Side-chain swaps in a minibinder against a putative TetR family transcriptional regulator from Carnobacteriaceae

Target sequence: MARKKTILKSQILETAYQVVKTEGFEGFTARNIAKKMDCSTQPIYLEFKNMDDLKQELVVKIKNYIDETIYTKERTEDPLLNMCLNYVYFAKEEPVFFKALFFESQLDTDQMHDISLDKMIEVFKQNEGTKDLSKAEKMKLFKNIWITVHGTAVLIAQGFLKFHEKDVTDYINQVLVQHVPNYTA

Starting binder sequence: HRKLTPEEEKKEEREMIKLLAKDLKLLLEFAMKEGGEKAVKAARKLKFKIAKQYGFDNEILEEEFKKV

Modelled complex:
Amino acid sequence: MARKKTILKSQILETAYQVVKTEGFEGFTARNIAKKMDCSTQPIYLEFKNMDDLKQELVVKIKNYIDETIYTKERTEDPLLNMCLNYVYFAKEEPVFFKALFFESQLDTDQMHDISLDKMIEVFKQNEGTKDLSKAEKMKLFKNIWITVHGTAVLIAQGFLKFHEKDVTDYINQVLVQHVPNYTA
Amino acid sequence: HRKLTPEEEKKEEREMIKLLAKDLKLLLEFAMKEGGEKAVKAARKLKFKIAKQYGFDNEILEEEFKKV
Repeated sequence: MARKKTILKSQILETAYQVVKTEGFEGFTARNIAKKMDCSTQPIYLEFKNMDDLKQELVVKIKNYIDETIYTKERTEDPLLNMCLNYVYFAKEEPVFFKALFFESQLDTDQMHDISLDKMIEVFKQNEGTKDLSKAEKMKLFKNIWITVHGTAVLIAQGFLKFHEKDVTDYINQVLVQHVPNYTA
Repeated sequence: HRKLTPEEEKKEEREMIKLLAKDLKLLLEFAMKEGGEKAVKAARKLKFKIAKQYGFDNEILEEEFKKV
């Protein structure tokens, strides 16, 4: 019999990921994951000490997904606008997953928001209007922009707003013009 | 670079909240266009909640957001 222990662990992790993606953390239970895999809960506890252990490894997988899939999209030629649009489009396209990760998360919400902060700081370092700001000034700028961008994304994920792409882009540009030195839409 | 006094920090916080109030005006206009008065009501509550979660003072937020 081939050794399948690593494969089974990765299958448990992938199933947990899909559960959170489609059902949020309300679905994140050993019973539900095992049901999705058509097995008992025992294989889960053979591979993971407890659900917190599984959640910790799941966080790594989620961070990689965000870095590789959400924040890499080049929707426009403007990296700053892209950061904001990618976040808002994520909320539109995967509202359950977005809310699980960024709004009512059982994950450390600060860790998830730090991913956005770190990416935005890198973008600020490349933008003529922001590159010479101190790190503290960049963090304040991010905070001012992201409160609004995050709020908009949550409204979209909750179903309060239509999602007309041009209107969303125009709105985000207006927010950026208000905050970013010398920014033109 | 320079350390701010408590009074300077509070003044800076109010200026940041005034910027958030300008952003709230933009959000409410966008929300009205995209989702009507129900969206506007939700947007006002949500913007306040998120700003509070980022550590802004409740009283200053209420004062400045009322003006919008």

All structures and outcomes here were computed from models of the binding interface, and none was measured.

1. Gly35Met and Leu46Met went into the starting binder, the first reference. Gly35, in a loop, grazed target Phe160, while Leu46 in helix 2 lay against target Phe103, Gly151, Val154 and Leu155. The variant was predicted to behave as a severely compromised binder. Met35 reached target Lys162, Met46 kept only Phe103 and Val154, and binder Glu34 lost target Leu161. The loop may have needed glycine's flexibility, but the swaps were not tested separately.

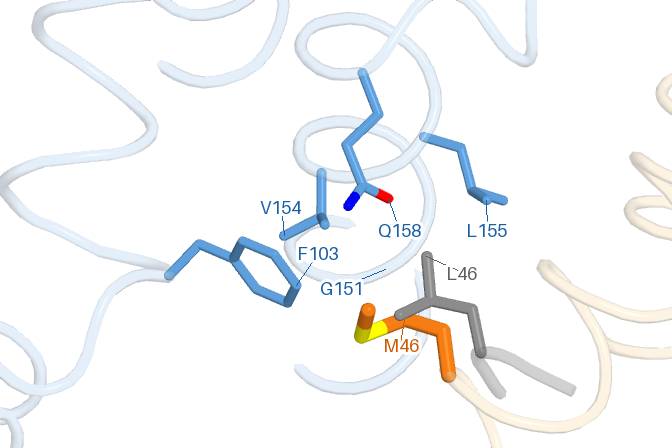
Leu46Met near target Phe103, Gly151, Val154 and Leu155, with the old side chain gray, the new one orange and target residues blue. These views use one predicted model apiece and draw its polar contacts as dashes; the text goes by what most predictions agree on, which may be fewer bonds.

2. Glu34Met came with Leu46Lys, again replacing that leucine. Glu34 in helix 1 touched target Leu161 and hydrogen-bonded to His164 and the Lys162 backbone, but sat near the like-charged Asp167. The pair was predicted to be favorable for binding and became the reference. Met34 kept the backbone bond and lay along target Leu161 through His164 and Asp167, Lys46 touched only Val154, and binder Tyr54 gained target Trp146. Relief of charge repulsion is plausible, though neither swap can be credited alone.

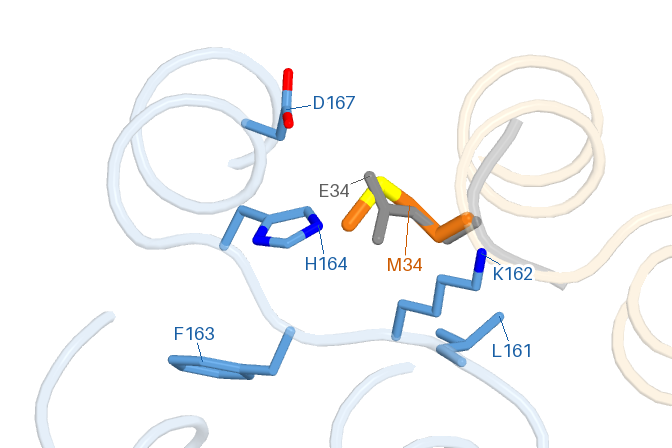
Glu34Met beside target Leu161, Lys162, Phe163, His164 and Asp167.

3. Met16Gln changed a helix 1 residue resting against target Lys140. Judged against the reference, it conferred essentially no change in predicted binding. Gln16 kept that contact and added a hydrogen bond to target Asn144, which perhaps only repaid the cost of taking an amide out of water.

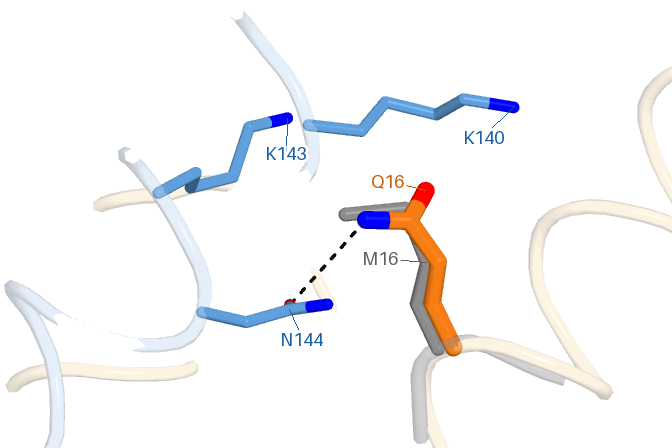
Met16Gln near target Lys140, Lys143 and Asn144.

4. Ile50Val shortened a helix 2 side chain that leaned on target Ile147. The modelled interaction between the target and this variant suffered. Val50 still reached Ile147, while binder Leu26 lost target Gln178. The smaller side chain probably filled this hydrophobic spot less well.

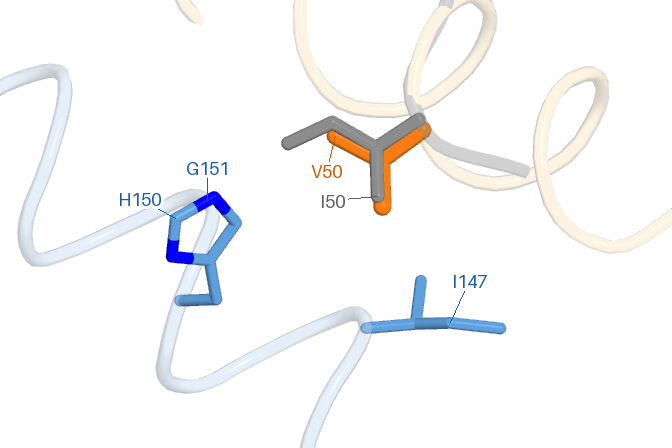
Ile50Val facing target Ile147, His150 and Gly151.

5. Leu61Ile altered a helix 3 residue with no persistent target contact. The variant behaved in the prediction as a binder roughly equivalent to the reference. Ile61 also stayed clear of the target. Elsewhere, binder Leu27 gained target Leu155 and binder Tyr54 lost its hydrogen bond to target His113. A conservative swap away from the interface apparently mattered little.

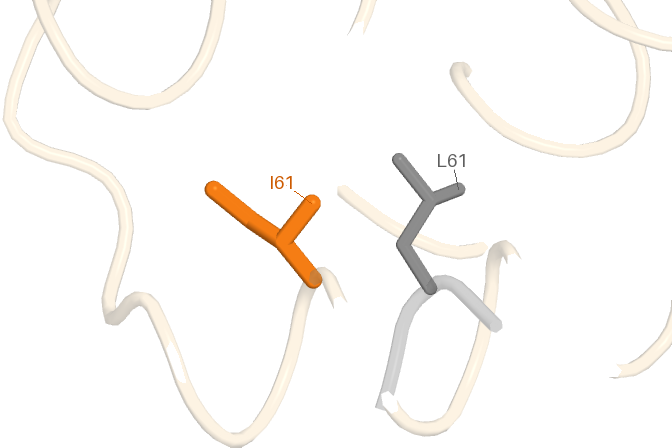
Leu61Ile, with no target residue close enough to draw.

6. Glu12Ser replaced a helix 1 glutamate that formed a salt bridge with target Lys140. It was predicted to be about neutral for binding. Ser12 hydrogen-bonded to the same lysine, suggesting that a polar partner sufficed without a charge.

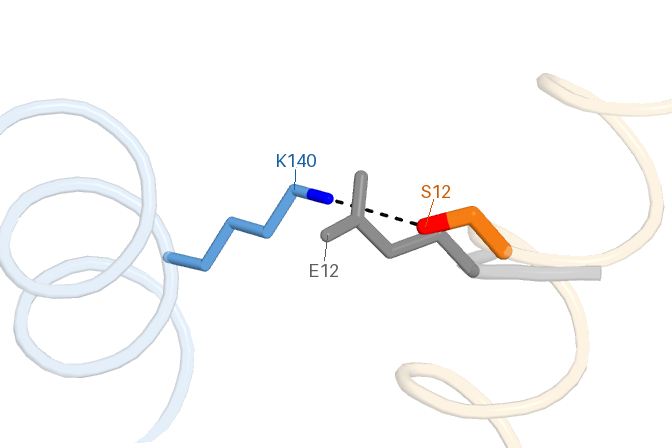
Glu12Ser beside target Lys140.

7. Leu26Arg was combined with Tyr54Leu. Leu26 in helix 1 touched target Gln174, Val175 and Gln178. Tyr54 in helix 2 hydrogen-bonded to target His113 and Trp146 and lay against Lys143 and Ile147. Judged against the reference, the pair conferred greatly diminished predicted binding. Arg26 hydrogen-bonded to Gln178 but left Val175, while Leu54 lost His113 and the bond to Trp146. Either a charge on the hydrophobic patch or removal of the tyrosine's ring and hydroxyl could have been responsible.

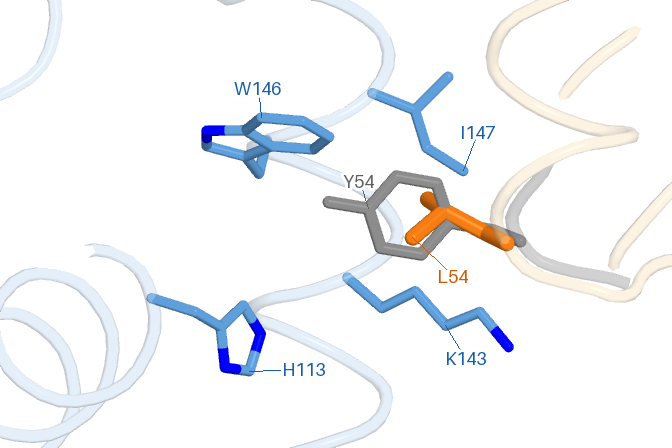
Tyr54Leu among target His113, Lys143, Trp146 and Ile147.

8. Leu19Asp and Lys33Glu were both in helix 1, where Leu19 touched target His179 and Lys33 formed a salt bridge with target Asp167. The computed interaction with the target suffered. Asp19 still met His179, but Glu33 put a negative charge near Asp167, and neighboring binder Met34 lost target His164. Repulsion was a likely cause, although Asp19 may have contributed.

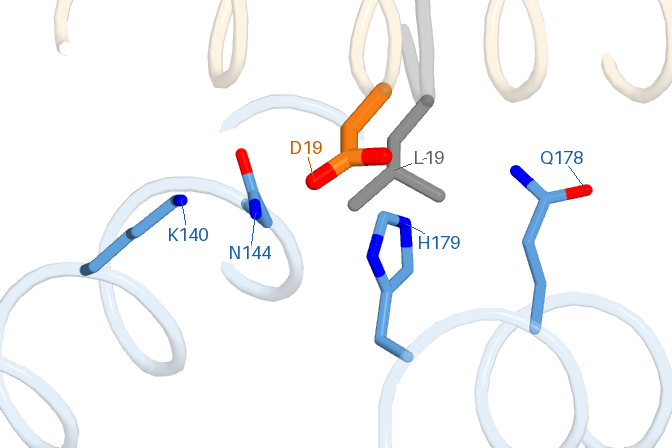
Leu19Asp near target Lys140, Asn144, Gln178 and His179.

9. Phe30His came with Ile50Ser. Phe30 in helix 1 nestled among target Leu161, Asp167, Val168 and Tyr171, and Ile50 rested on target Ile147. The variant was predicted to behave as a far poorer binder. The model could not place it reliably, so no new contacts could be read. Making both hydrophobic positions polar presumably removed too much of the interface's nonpolar surface.

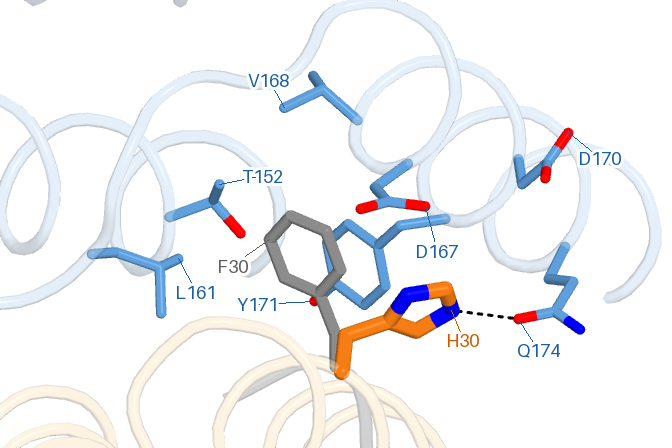
Phe30His among target Leu161, Asp167, Val168 and Tyr171.

10. Asp23Glu lengthened a helix 1 side chain that fitted against target Thr148 and His179 and hydrogen-bonded to both. It was predicted to be strongly unfavorable for binding. Glu23 retained the hydrogen bonds but lost the close packing against Thr148. With the charge unchanged, the site seemed sensitive to side-chain length.

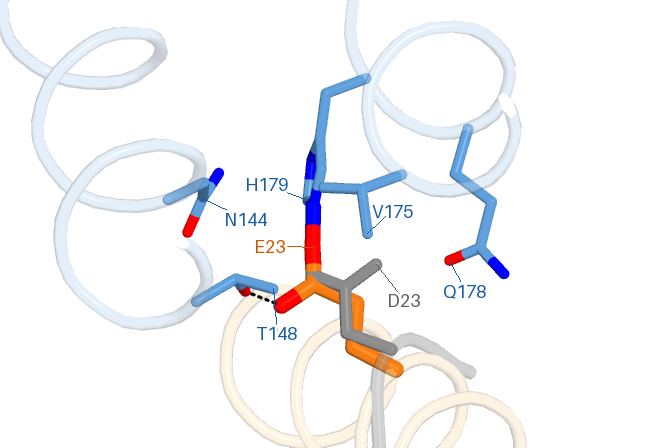
Asp23Glu near target Thr148, Gln178 and His179.

11. Glu12Ala and Lys22Glu changed the salt-bridge partner of target Lys140 and a helix 1 lysine that only brushed target Gln178. Judged against the reference, they conferred diminished predicted binding. Ala12 had no lasting contact, Glu22 remained marginal, and binder Leu26 lost Gln178. Since serine had been tolerated at 12, the cost could have come from losing polar contact altogether or from the charge reversal at 22.

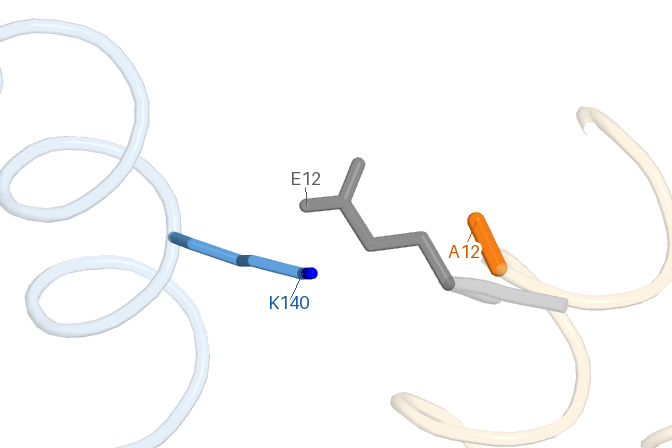
Glu12Ala beside target Lys140.

12. Asp23Asn made an amide of the carboxylate bonded to target Thr148 and His179. The predicted interaction with the target suffered badly. Asn23 held on to His179 but lost Thr148, and new contacts from binder Leu27 and Phe30 to target Thr152 did not compensate. Taken with the glutamate result, this suggested that the site needed both aspartate's short reach and its carboxylate.

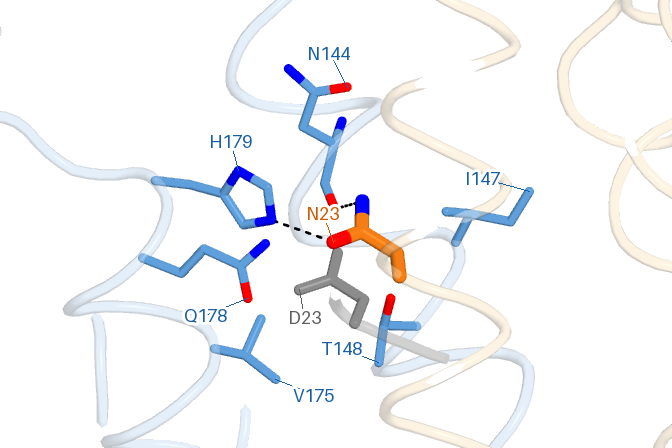
Asp23Asn near target Thr148, Gln178 and His179.

13. Leu20Val was paired with Lys33Asn. Leu20 in helix 1 lay against target Ile147, and Lys33 bridged to target Asp167. The variant behaved in the model as a heavily compromised binder. Val20 fell short of Ile147 and only skimmed Asn144, while Asn33 made no stable contact. Losing the hydrophobic contact, the salt bridge or both probably explained the drop.

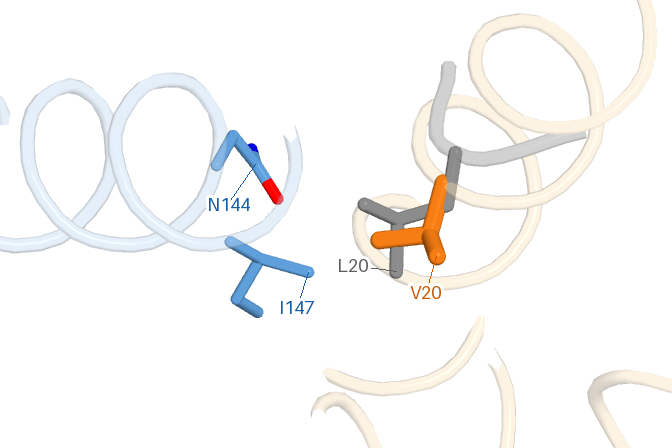
Leu20Val near target Asn144 and Ile147.

14. Lys47Leu replaced a helix 2 lysine that touched target Ile147 and hydrogen-bonded to Thr148. It was predicted to be favorable for binding and became the reference, joining Met34 and Lys46. Leu47 kept Ile147 without the hydrogen bond, and binder Leu27 regained target Leu155, although binder Met34 lost target Phe163 and binder Tyr54 lost target Trp146. Leucine likely suited this nonpolar patch because it avoided burying a charge.

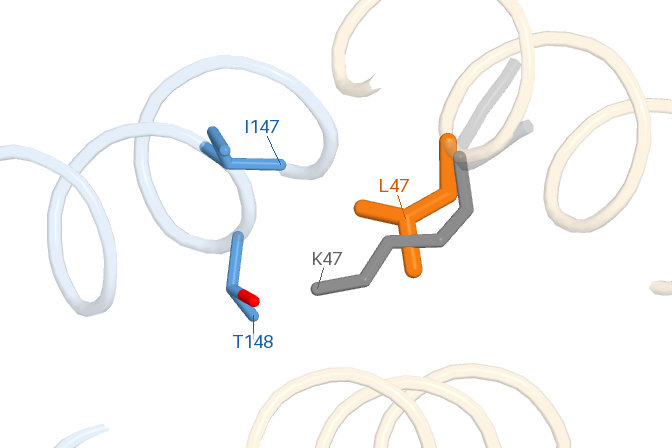
Lys47Leu beside target Ile147 and Thr148.

15. Glu12Gln removed the charge from the residue paired with target Lys140. Judged against the new reference, it conferred no appreciable change in predicted binding. Gln12 lay against the lysine and hydrogen-bonded to it, again implying that a neutral polar group was enough.

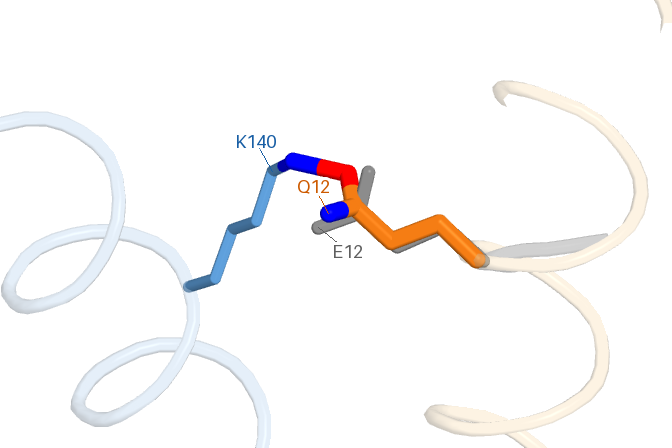
Glu12Gln beside target Lys140.

16. Ala31Leu enlarged a helix 1 residue that had only fleeting contact with target Leu161. The modelled interaction with the target suffered greatly. Leu31 did settle against Leu161, but binder Asp23 lost its hydrogen bond to target Thr148 and its packing against His179. New backbone bonds from binder Leu19 and Asp23 to target Gln178 and Tyr171, respectively, suggested that the bulk had pushed the helix out of position.

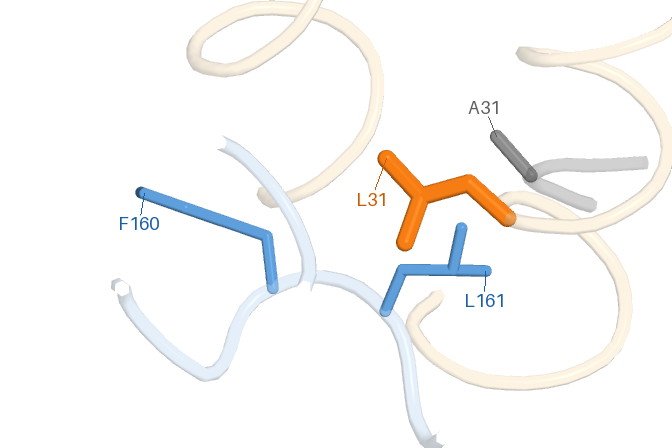
Ala31Leu next to target Phe160 and Leu161.

17. Lys33Tyr came with Ile50Lys. Lys33 formed the salt bridge with target Asp167, and Ile50 touched target Ile147 and His150. The variant was predicted to behave as a much weaker binder, and no dependable bound arrangement emerged. A charge at 50 plausibly disrupted the hydrophobic patch, but the swap at 33 could have shared the blame.

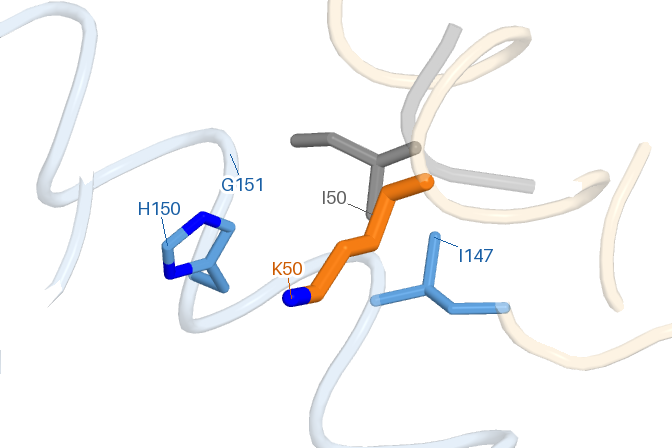
Ile50Lys facing target Ile147, His150 and Gly151.

The best design overall was variant 14, carrying Glu34Met, Leu46Lys and Lys47Leu. It was predicted to bind far better than the starting binder, with a confidently modelled interface.

Final binder sequence: HRKLTPEEEKKEEREMIKLLAKDLKLLLEFAMKMGGEKAVKAARKKLFKIAKQYGFDNEILEEEFKKV

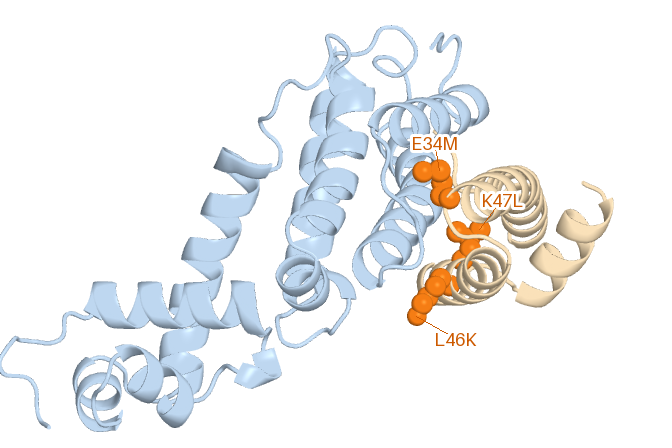
The final complex, with the target pale blue, the binder pale orange and the side chains that differ from the start as orange spheres.

For this target, the predictions favored a largely hydrophobic face on helices 1 and 2, with a precisely placed Asp23 bonding to target Thr148, Gln178 and His179. Target Ile147 was best covered by binder Leu20, Leu47, Ile50, Tyr54 and Phe56, with single swaps supporting leucine over lysine at 47 and isoleucine over valine at 50. Binder Phe30 and Met34 met target Leu161 and Asp167, with a small alanine preferred beside them at 31. Binder Leu26 covered target Val175, and Lys33 complemented target Asp167. Support for the residues at 20, 26, 30, 33, 34, 46 and 54 came only from paired swaps.

Binder position 12 accepted neutral polar side chains, and 16 and 61 tolerated the swaps tried. The predictions argued against lengthening or neutralizing Asp23, adding bulk at 31, and shrinking the side chain at 50. More tentatively, they also disfavored polar groups at 30 and 50 and acidic residues facing target Asp167.